The binder covers a surface of a Methanofollis GCN5-related N-acetyltransferase made up of a largely nonpolar helical face, an adjoining hydrophobic pocket and an acidic patch. It is a 71-residue minibinder whose N-terminal loop reaches into the pocket while its two helices lie across the surface.

Target sequence: MAEEIRAGGLSLVPGTAADLTADRTALSVSLGAVVPAEWPPADLADALPVFLAWLTADPASTGWNLWYVVAGGTLVGSCGFLGRPSAEGEVEIGYGVLPAFRGRGYATAAAGALIGWAFAHPEVRRVTAQADPENRPSVRVLEKIGFVPDGAGDEGCVRFVLAGPDAQAT

Starting binder: SGFHYPPLTEEQLELALRLFAELPELRRKEAETSSEEEKEKYRKAAAEVVEEVKPLVAEYNAQFAEHRAKR

Predicted complex (target, then binder):
């Protein structure tokens, strides 16, 4: 089971099925953090059924799904993977910070820490991401972490890739 | 940059939404009872929900993998 990750002033808490179905009060108790009224943001809310189904079917996949991003005792965002690494060693990361907390480096720090966690698993060869090229803040997060463009993604997005340490050695 | 996943089918979405309604309620009922026999009843009911969801997750995972391979 994945455990909490501490990264500077952030705590990354791996989500469980119980957390995903909790109301804000129960989630606040579970995280030990203030949960803002605008939680969850719409794009995360749309993804919750997928995460819940994955965690329900496979609780041992905890860590390869949603992670809560806590800064200074407040839930400020989420990051996570779209499932376990593929047979080719590929895992896709997503992230989002609540509007009130954007522009503080939280997405870069959270995604970077979670990527480090992923690469500590020997089966992970690379991490991918997608971003709308017009969403310059999201693209800058990927650039700061070291992702490079790698073709088309879904619906006008660009696919980005970050190779694991062994690939960078070549 | 949000989460990018293929849409769930109507059947998959309906099952996932049932998980939001049913599983927490079964867990709440288990927590509220002191009888180990009744706790086991609720655990079994929750396990049946999990078994119901597994084939739909497997189907969705195959759809997801196929979707990603087309790029």
């Amino acid at each position: 089971m994945a455990e909490e990750i501490r990264a500077g002033g952030l705590s990354l808490v791996p989500g469980t099925a119980a957390d995903l179905t909790a109301d804000r009060t129960a989630l606040s108790v579970s995280l030990g953090a203030v949960v803002p009224a605008e939680w969850p943001p719409a794009d995360l809310a749309d993804a919750l059924p997928v995460f819940l189904a994955w965690l329900t079917a496979d609780p041992a996949s905890t860590g390869w799904n949603l992670w809560y991003v806590v800064a200074g005792g407040t839930l400020v965002g989420s990051c996570g993977f779209l499932g376990r690494p593929s047979a080719e060693g590929e895992v896709e990361i997503g992230y989002g910070v609540l509007p009130a907390f954007r522009g503080r480096g939280y997405a870069t720090a959270a995604a970077g820490a979670l990527i480090g966690w992923a690469f500590a698993h020997p089966e992970v060869r690379r991490v991918t991401a997608q971003a709308d090229p017009e969403n310059r803040p999201s693209v800058r997060v990927l650039e700061k972490i070291g992702f490079v463009p790698d073709g088309a993604g879904d619906e006008g997005c660009v696919r980005f890739v970050l190779a694991g340490p062994d690939a960078q050695a070549t | 940059s949000g989460f990018h996943y293929p849409p769930l089918t109507e059947e998959q979405l309906e099952l996932a939404l049932r998980l939001f309604a049913e599983l927490p309620e079964l867990r709440r009922k288990e927590a509220e009872t002191s009888s180990e026999e009744e706790k086991e009843k609720y655990r079994k009911a929750a396990a049946e929900v999990v078994e119901e969801v597994k084939p739909l997750v497997a189907e969705y995972n195959a759809q997801f993998a196929e979707h990603r391979a087309k790029r």

All structures and outcomes described here are computed predictions, untested by experiment. Each trial is compared with the baseline, the best design so far, and mutations always refer to the binder.

## Trial 1: G2I

G2I, in the N-terminal loop, leaves the ranking essentially unchanged. Isoleucine keeps glycine's backbone hydrogen bond to target Y95 and adds packing against G94, Y95, A131 and L142. Binder S1, however, loses its own bond to Y95 and gains one to target D43, so the changes may cancel. The baseline stays.

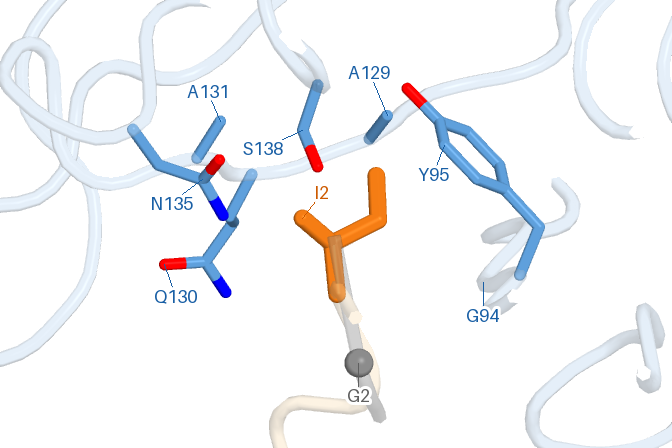
G2I near target G94, Y95 and A131, with the old side chain in gray, the new one in orange and target residues in blue. Each close-up shows one of several predicted models, with close polar atoms joined by dashes; the text goes by what most predictions agree on, which may be fewer bonds.

## Trial 2: G2S+V57A+R71H

G2S+V57A+R71H ranks far lower and is discarded. In the baseline, G2 bonds to target Y95, V57 in the second helix rests on target A53 and A57, and the terminal R71 touches target G153. The mutant cannot be placed reliably on the target, so contacts offer no explanation, and no single mutation can be blamed.

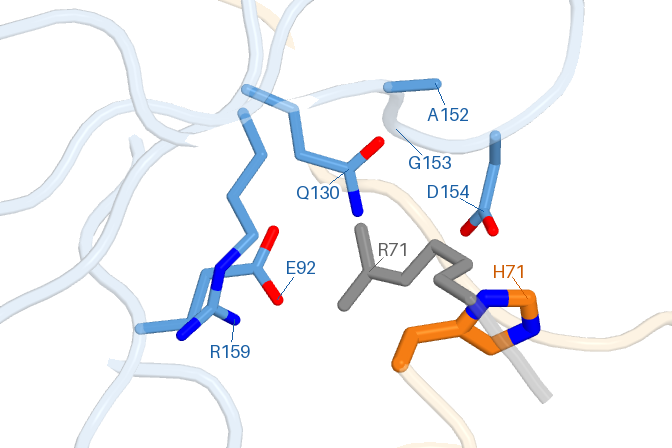
R71H with target G153, D154 and R159.

## Trial 3: G2V

With G2V, the design ranks level with the baseline, which is retained. Valine lies against target Y95, but binder positions 1 and 2 both lose their backbone bonds to that residue. New contacts, including binder F3 against Y95, may compensate.

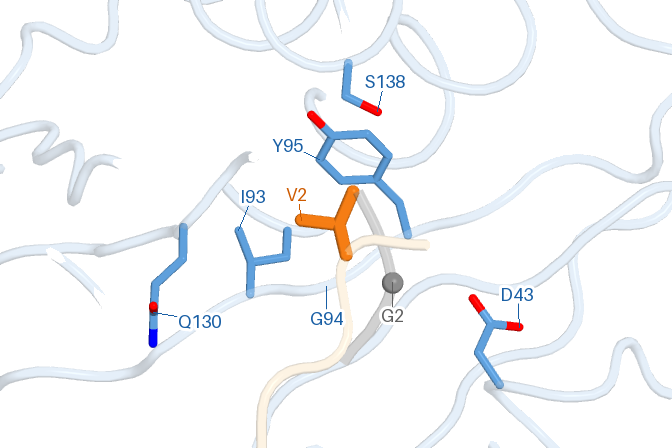
G2V beside target D43, G94 and Y95.

## Trial 4: V57I

V57I, in the second helix, ranks lower. Isoleucine meets the same target alanines as valine, A53 and A57, while binder F64 leaves target W54 and binder S1 loses its backbone bond to target Y95. The extra carbon may shift a helix that already sits close against the surface.

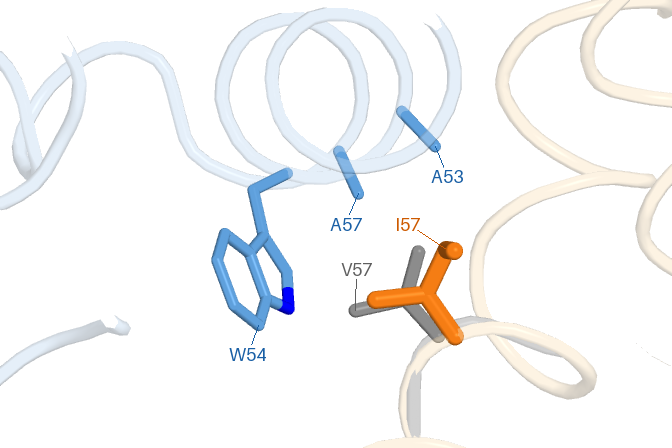
V57I facing target A53, W54 and A57.

## Trial 5: V57P

Proline at the same site, V57P, ranks far lower. It touches target W54 and A57 but leaves A53, and the hydrogen bond from binder N61 to W54 disappears. Proline lacks the amide hydrogen that helical bonding requires, so it probably distorts this segment.

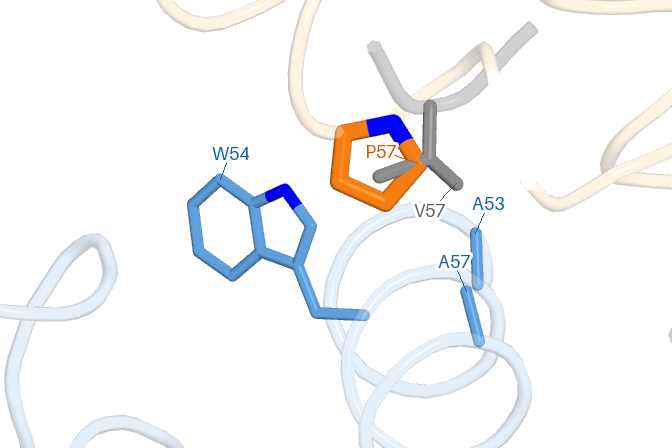
V57P with target A53, W54 and A57.

## Trial 6: N61Q

One helical turn further along, N61Q lowers the ranking. Asparagine forms a hydrogen bond with target W54, whereas glutamine only grazes it, and binder F64 also loses contact with that tryptophan. Since both side chains are amides, the likely problem is length.

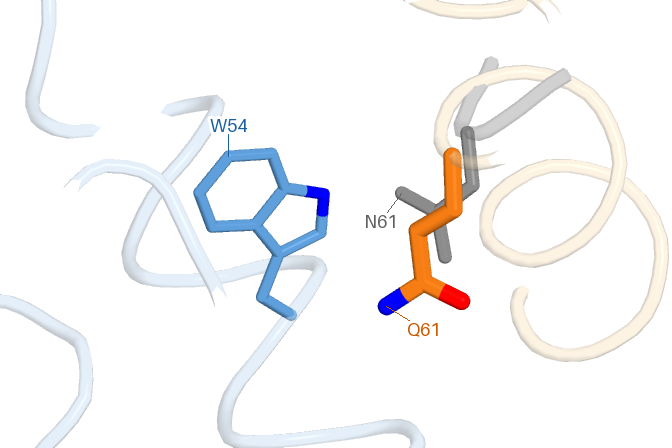
N61Q next to target W54.

## Trial 7: Y5W

The loop mutation Y5W ranks lower. Tyrosine bonds to the backbone of target D46 and A47 and rests against A47 and V50. Tryptophan gives up those bonds and extends the packing to target F51, W54 and L82. Its large, rigid ring may fit too awkwardly for the added contact to pay off.

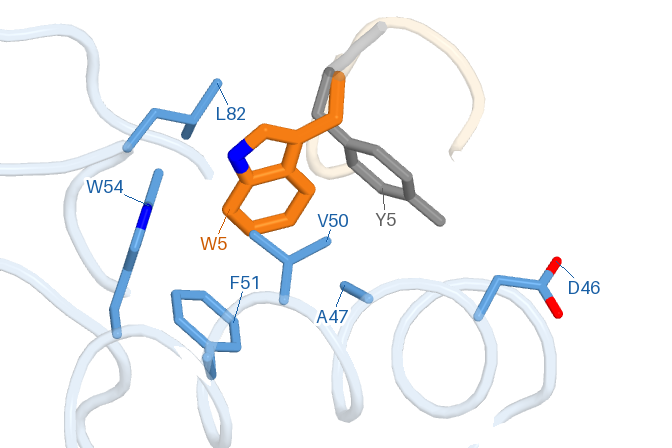
Y5W among target A47, V50, F51, W54 and L82.

## Trial 8: F64I

F64I, late in the second helix, also ranks below the baseline. Phenylalanine spans target W54 and L82, but isoleucine reaches only W54. The shorter, branched side chain presumably leaves this hydrophobic patch less well covered.

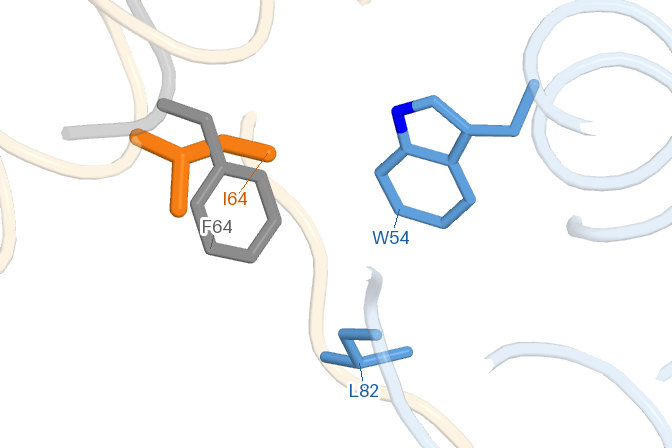
F64I with target W54 and L82.

## Trial 9: H4L

The ranking falls with H4L in the N-terminal loop. Leucine preserves histidine's contact with target Q130 and adds C157, but binder V53 and F64 lose touch with target A57 and W54, respectively. A polar residue may be the better neighbour for the glutamine.

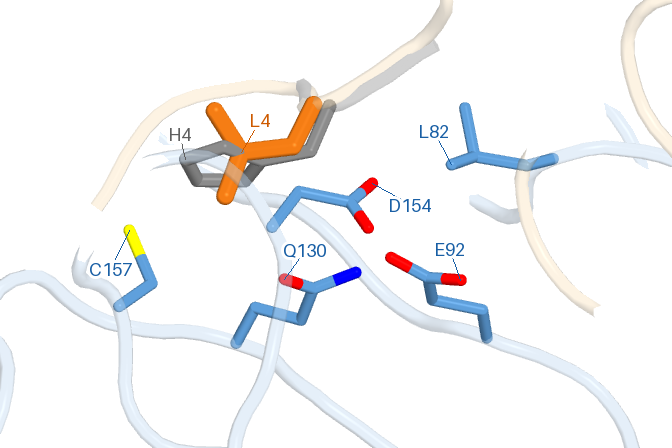
H4L near target Q130 and C157.

## Trial 10: P24M

P24M, in the first helix, ranks far higher and becomes the baseline. Both residues contact target T21, so the local partner does not explain the gain. Nearby packing rearranges: binder L8 gains target P49 as binder A16 loses it, binder F20 trades target T21 for A53, and binder L19 leaves target T56. Replacing proline plausibly lets the helix adopt a more regular shape and settle better.

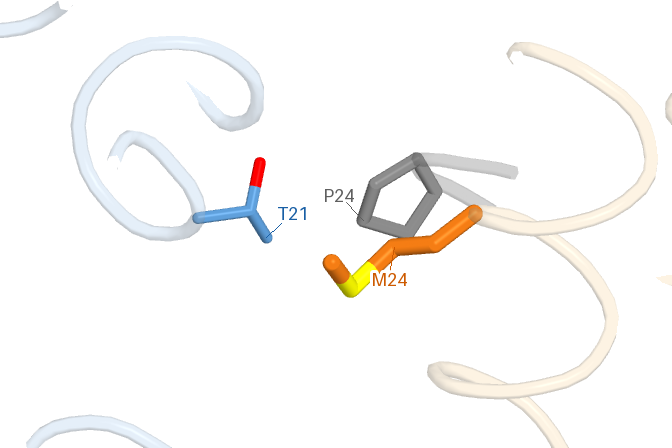
P24M beside target T21.

## Trial 11: L8M

L8M, in the loop before the first helix, ranks higher and is carried forward with P24M. Methionine lies against target P49 and V50, just as leucine does. The contacts do not account for the difference, although a flexible, unbranched chain may follow this nonpolar surface more closely.

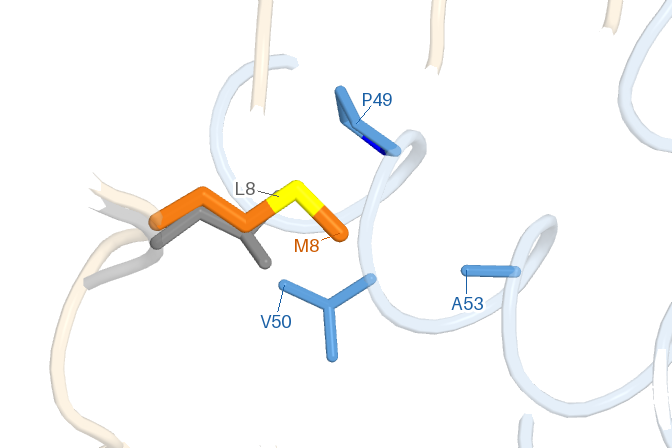
L8M with target P49, V50 and A53.

## Trial 12: K70Q

K70Q makes no appreciable difference to the ranking, and the baseline stands. At the end of the second helix, neither lysine nor glutamine holds a lasting contact with the target, which probably explains why removing the charge matters little.

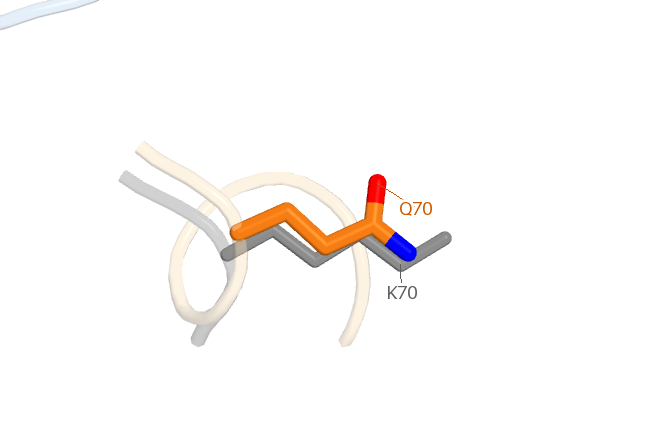
K70Q, with no target residue near enough to be drawn.

## Trial 13: S1F

At the N-terminus, S1F ranks lower. Phenylalanine adds packing against target residues including I93, V141 and L142, but forfeits serine's hydrogen bond to the Q130 backbone. Binder G2 also loses its bond to target Y95, and binder F3 its contact with target L66. Accommodating the ring appears to unsettle the neighbouring loop.

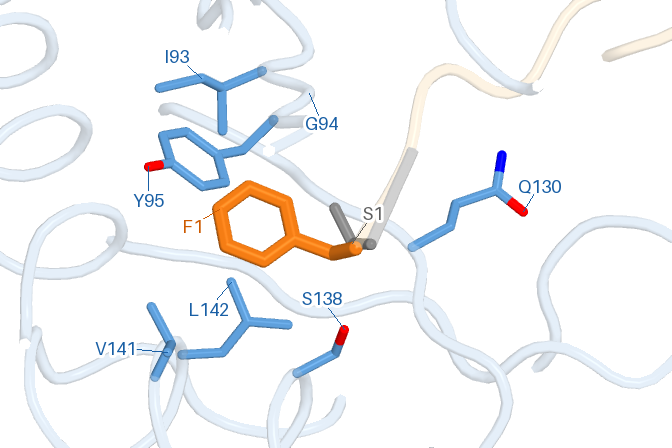
S1F among target I93, Y95, V141 and L142.

## Trial 14: Y5L+P6I+K70Q

Y5L+P6I+K70Q ranks higher, and all three mutations enter the baseline. L5 gives up tyrosine's hydrogen bonds and covers target A47, V50, F51, W54 and L82, reaching the same residues as tryptophan with less bulk. I6 merely brushes target V50, where proline had no stable contact, and Q70 stays free. Binder V57 gains target W54, while binder F64 leaves W54 and L82, and binder H67 loses its bond to target D154.

K70Q alone was neutral, which points to the loop mutations, but their contributions cannot be separated.

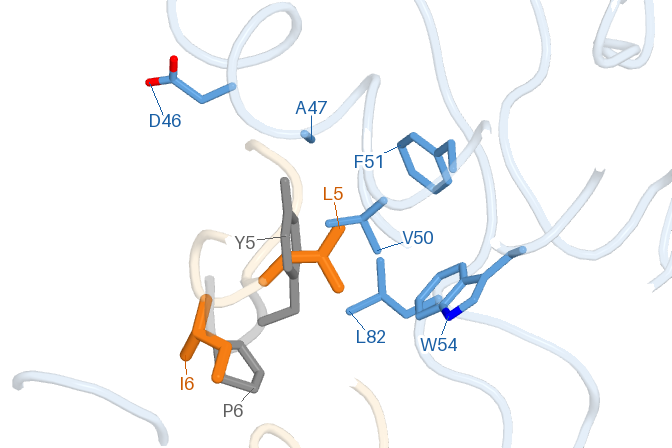
Y5L+P6I with target A47, V50, F51, W54 and L82.

## Trial 15: S1R+N61L+H67N

The combination S1R+N61L+H67N ranks lower. In the current baseline, S1 bonds to target N135 and S138, whereas arginine makes only glancing contacts. L61 replaces the hydrogen bond to target W54 with packing, and N67 loses histidine's faint contact with target D154 and E155. The lost hydrogen bonds are a plausible cause, though no mutation is isolated.

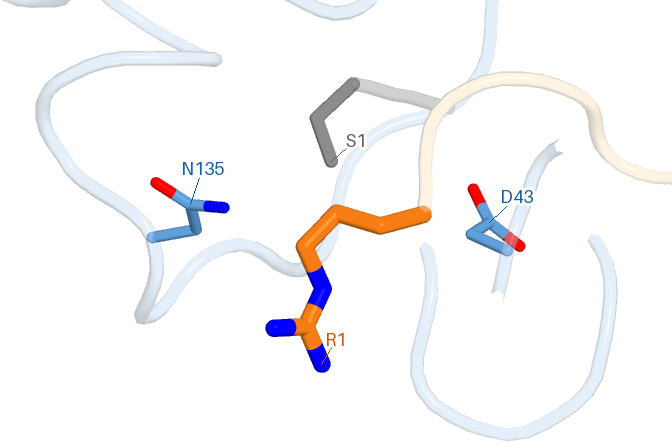
S1R near target D43 and N135, with the old binder laid onto the new pose.

## Trial 16: R71M

R71M ranks about the same as the baseline and is not adopted. Methionine keeps the C-terminal packing against target G153 and D154 but cannot form arginine's salt bridge with D154. An ion pair at a presumably mobile chain end may contribute little.

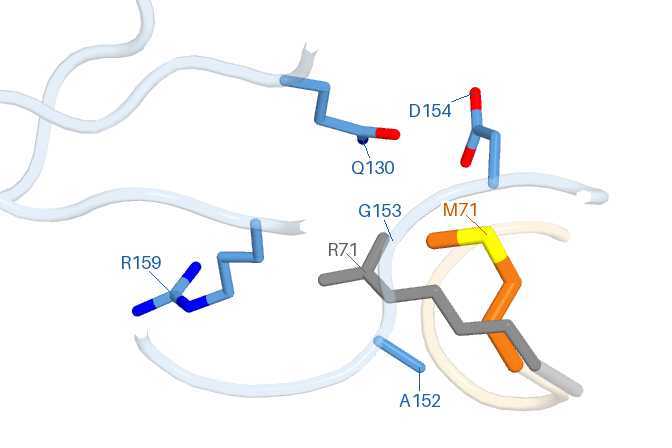
R71M beside target G153, D154 and R159.

## Trial 17: S1K+F20S+N61W

With S1K+F20S+N61W, the design ranks lower. K1 loses serine's hydrogen bonds and only skims target D43. In the first helix, S20 keeps target L52 and bonds to T56, but gives up phenylalanine's contact with A53. W61 exchanges the bond to target W54 for packing against V50, W54 and L82, and may crowd binder L5, which leaves W54. Any of these changes could be responsible.

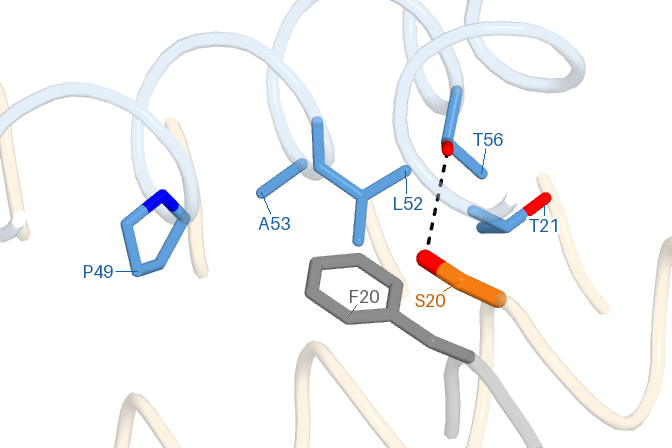
F20S with target L52, A53 and T56.

## The final design and the target's preferences

The best design comes from trial 14. It carries Y5L+P6I+L8M+P24M+K70Q, ranks far higher than the start and has a confidently predicted interface.

Final binder: SGFHLIPMTEEQLELALRLFAELMELRRKEAETSSEEEKEKYRKAAAEVVEEVKPLVAEYNAQFAEHRAQR

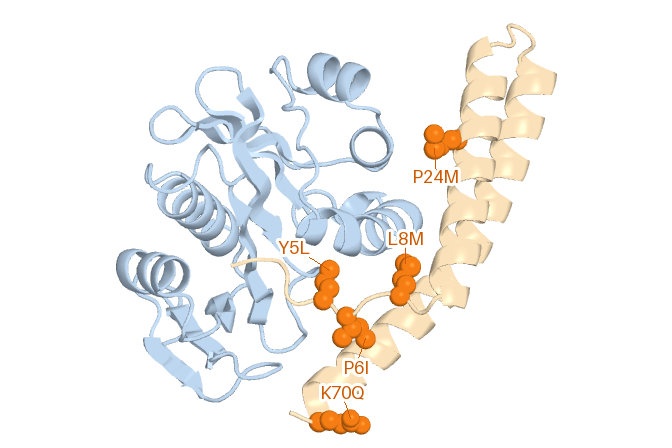
The final complex, with the target in pale blue, the binder in pale orange and side chains that differ from the start as orange spheres.

In the binder's N-terminal loop, the predictions favor a small hydrogen-bonding serine at position 1 and histidine over leucine at position 4. Position 2, beside target Y95, tolerates glycine, valine or isoleucine. Binder F3 fills the pocket lined by target L44, F51, L66 and L82, although it was never varied. Aliphatic side chains suit the surface around target V50: methionine at position 8 and, at least in combination with isoleucine at 6, leucine at 5.

In the helices, the predictions favor methionine over proline at position 24, a compact valine at 57 against the target's alanines, and asparagine at 61 for its bond to target W54. Binder F20 and Y60 supply aromatic packing, and binder R68 pairs with target E92 and D154, while the charges at 70 and 71 appear dispensable. The models argue against proline at helical positions 24 and 57, larger side chains at 1, 57 and 61, and tryptophan at 5. On this surface, extra contact is not expected to strengthen binding unless it fits with the interactions around it.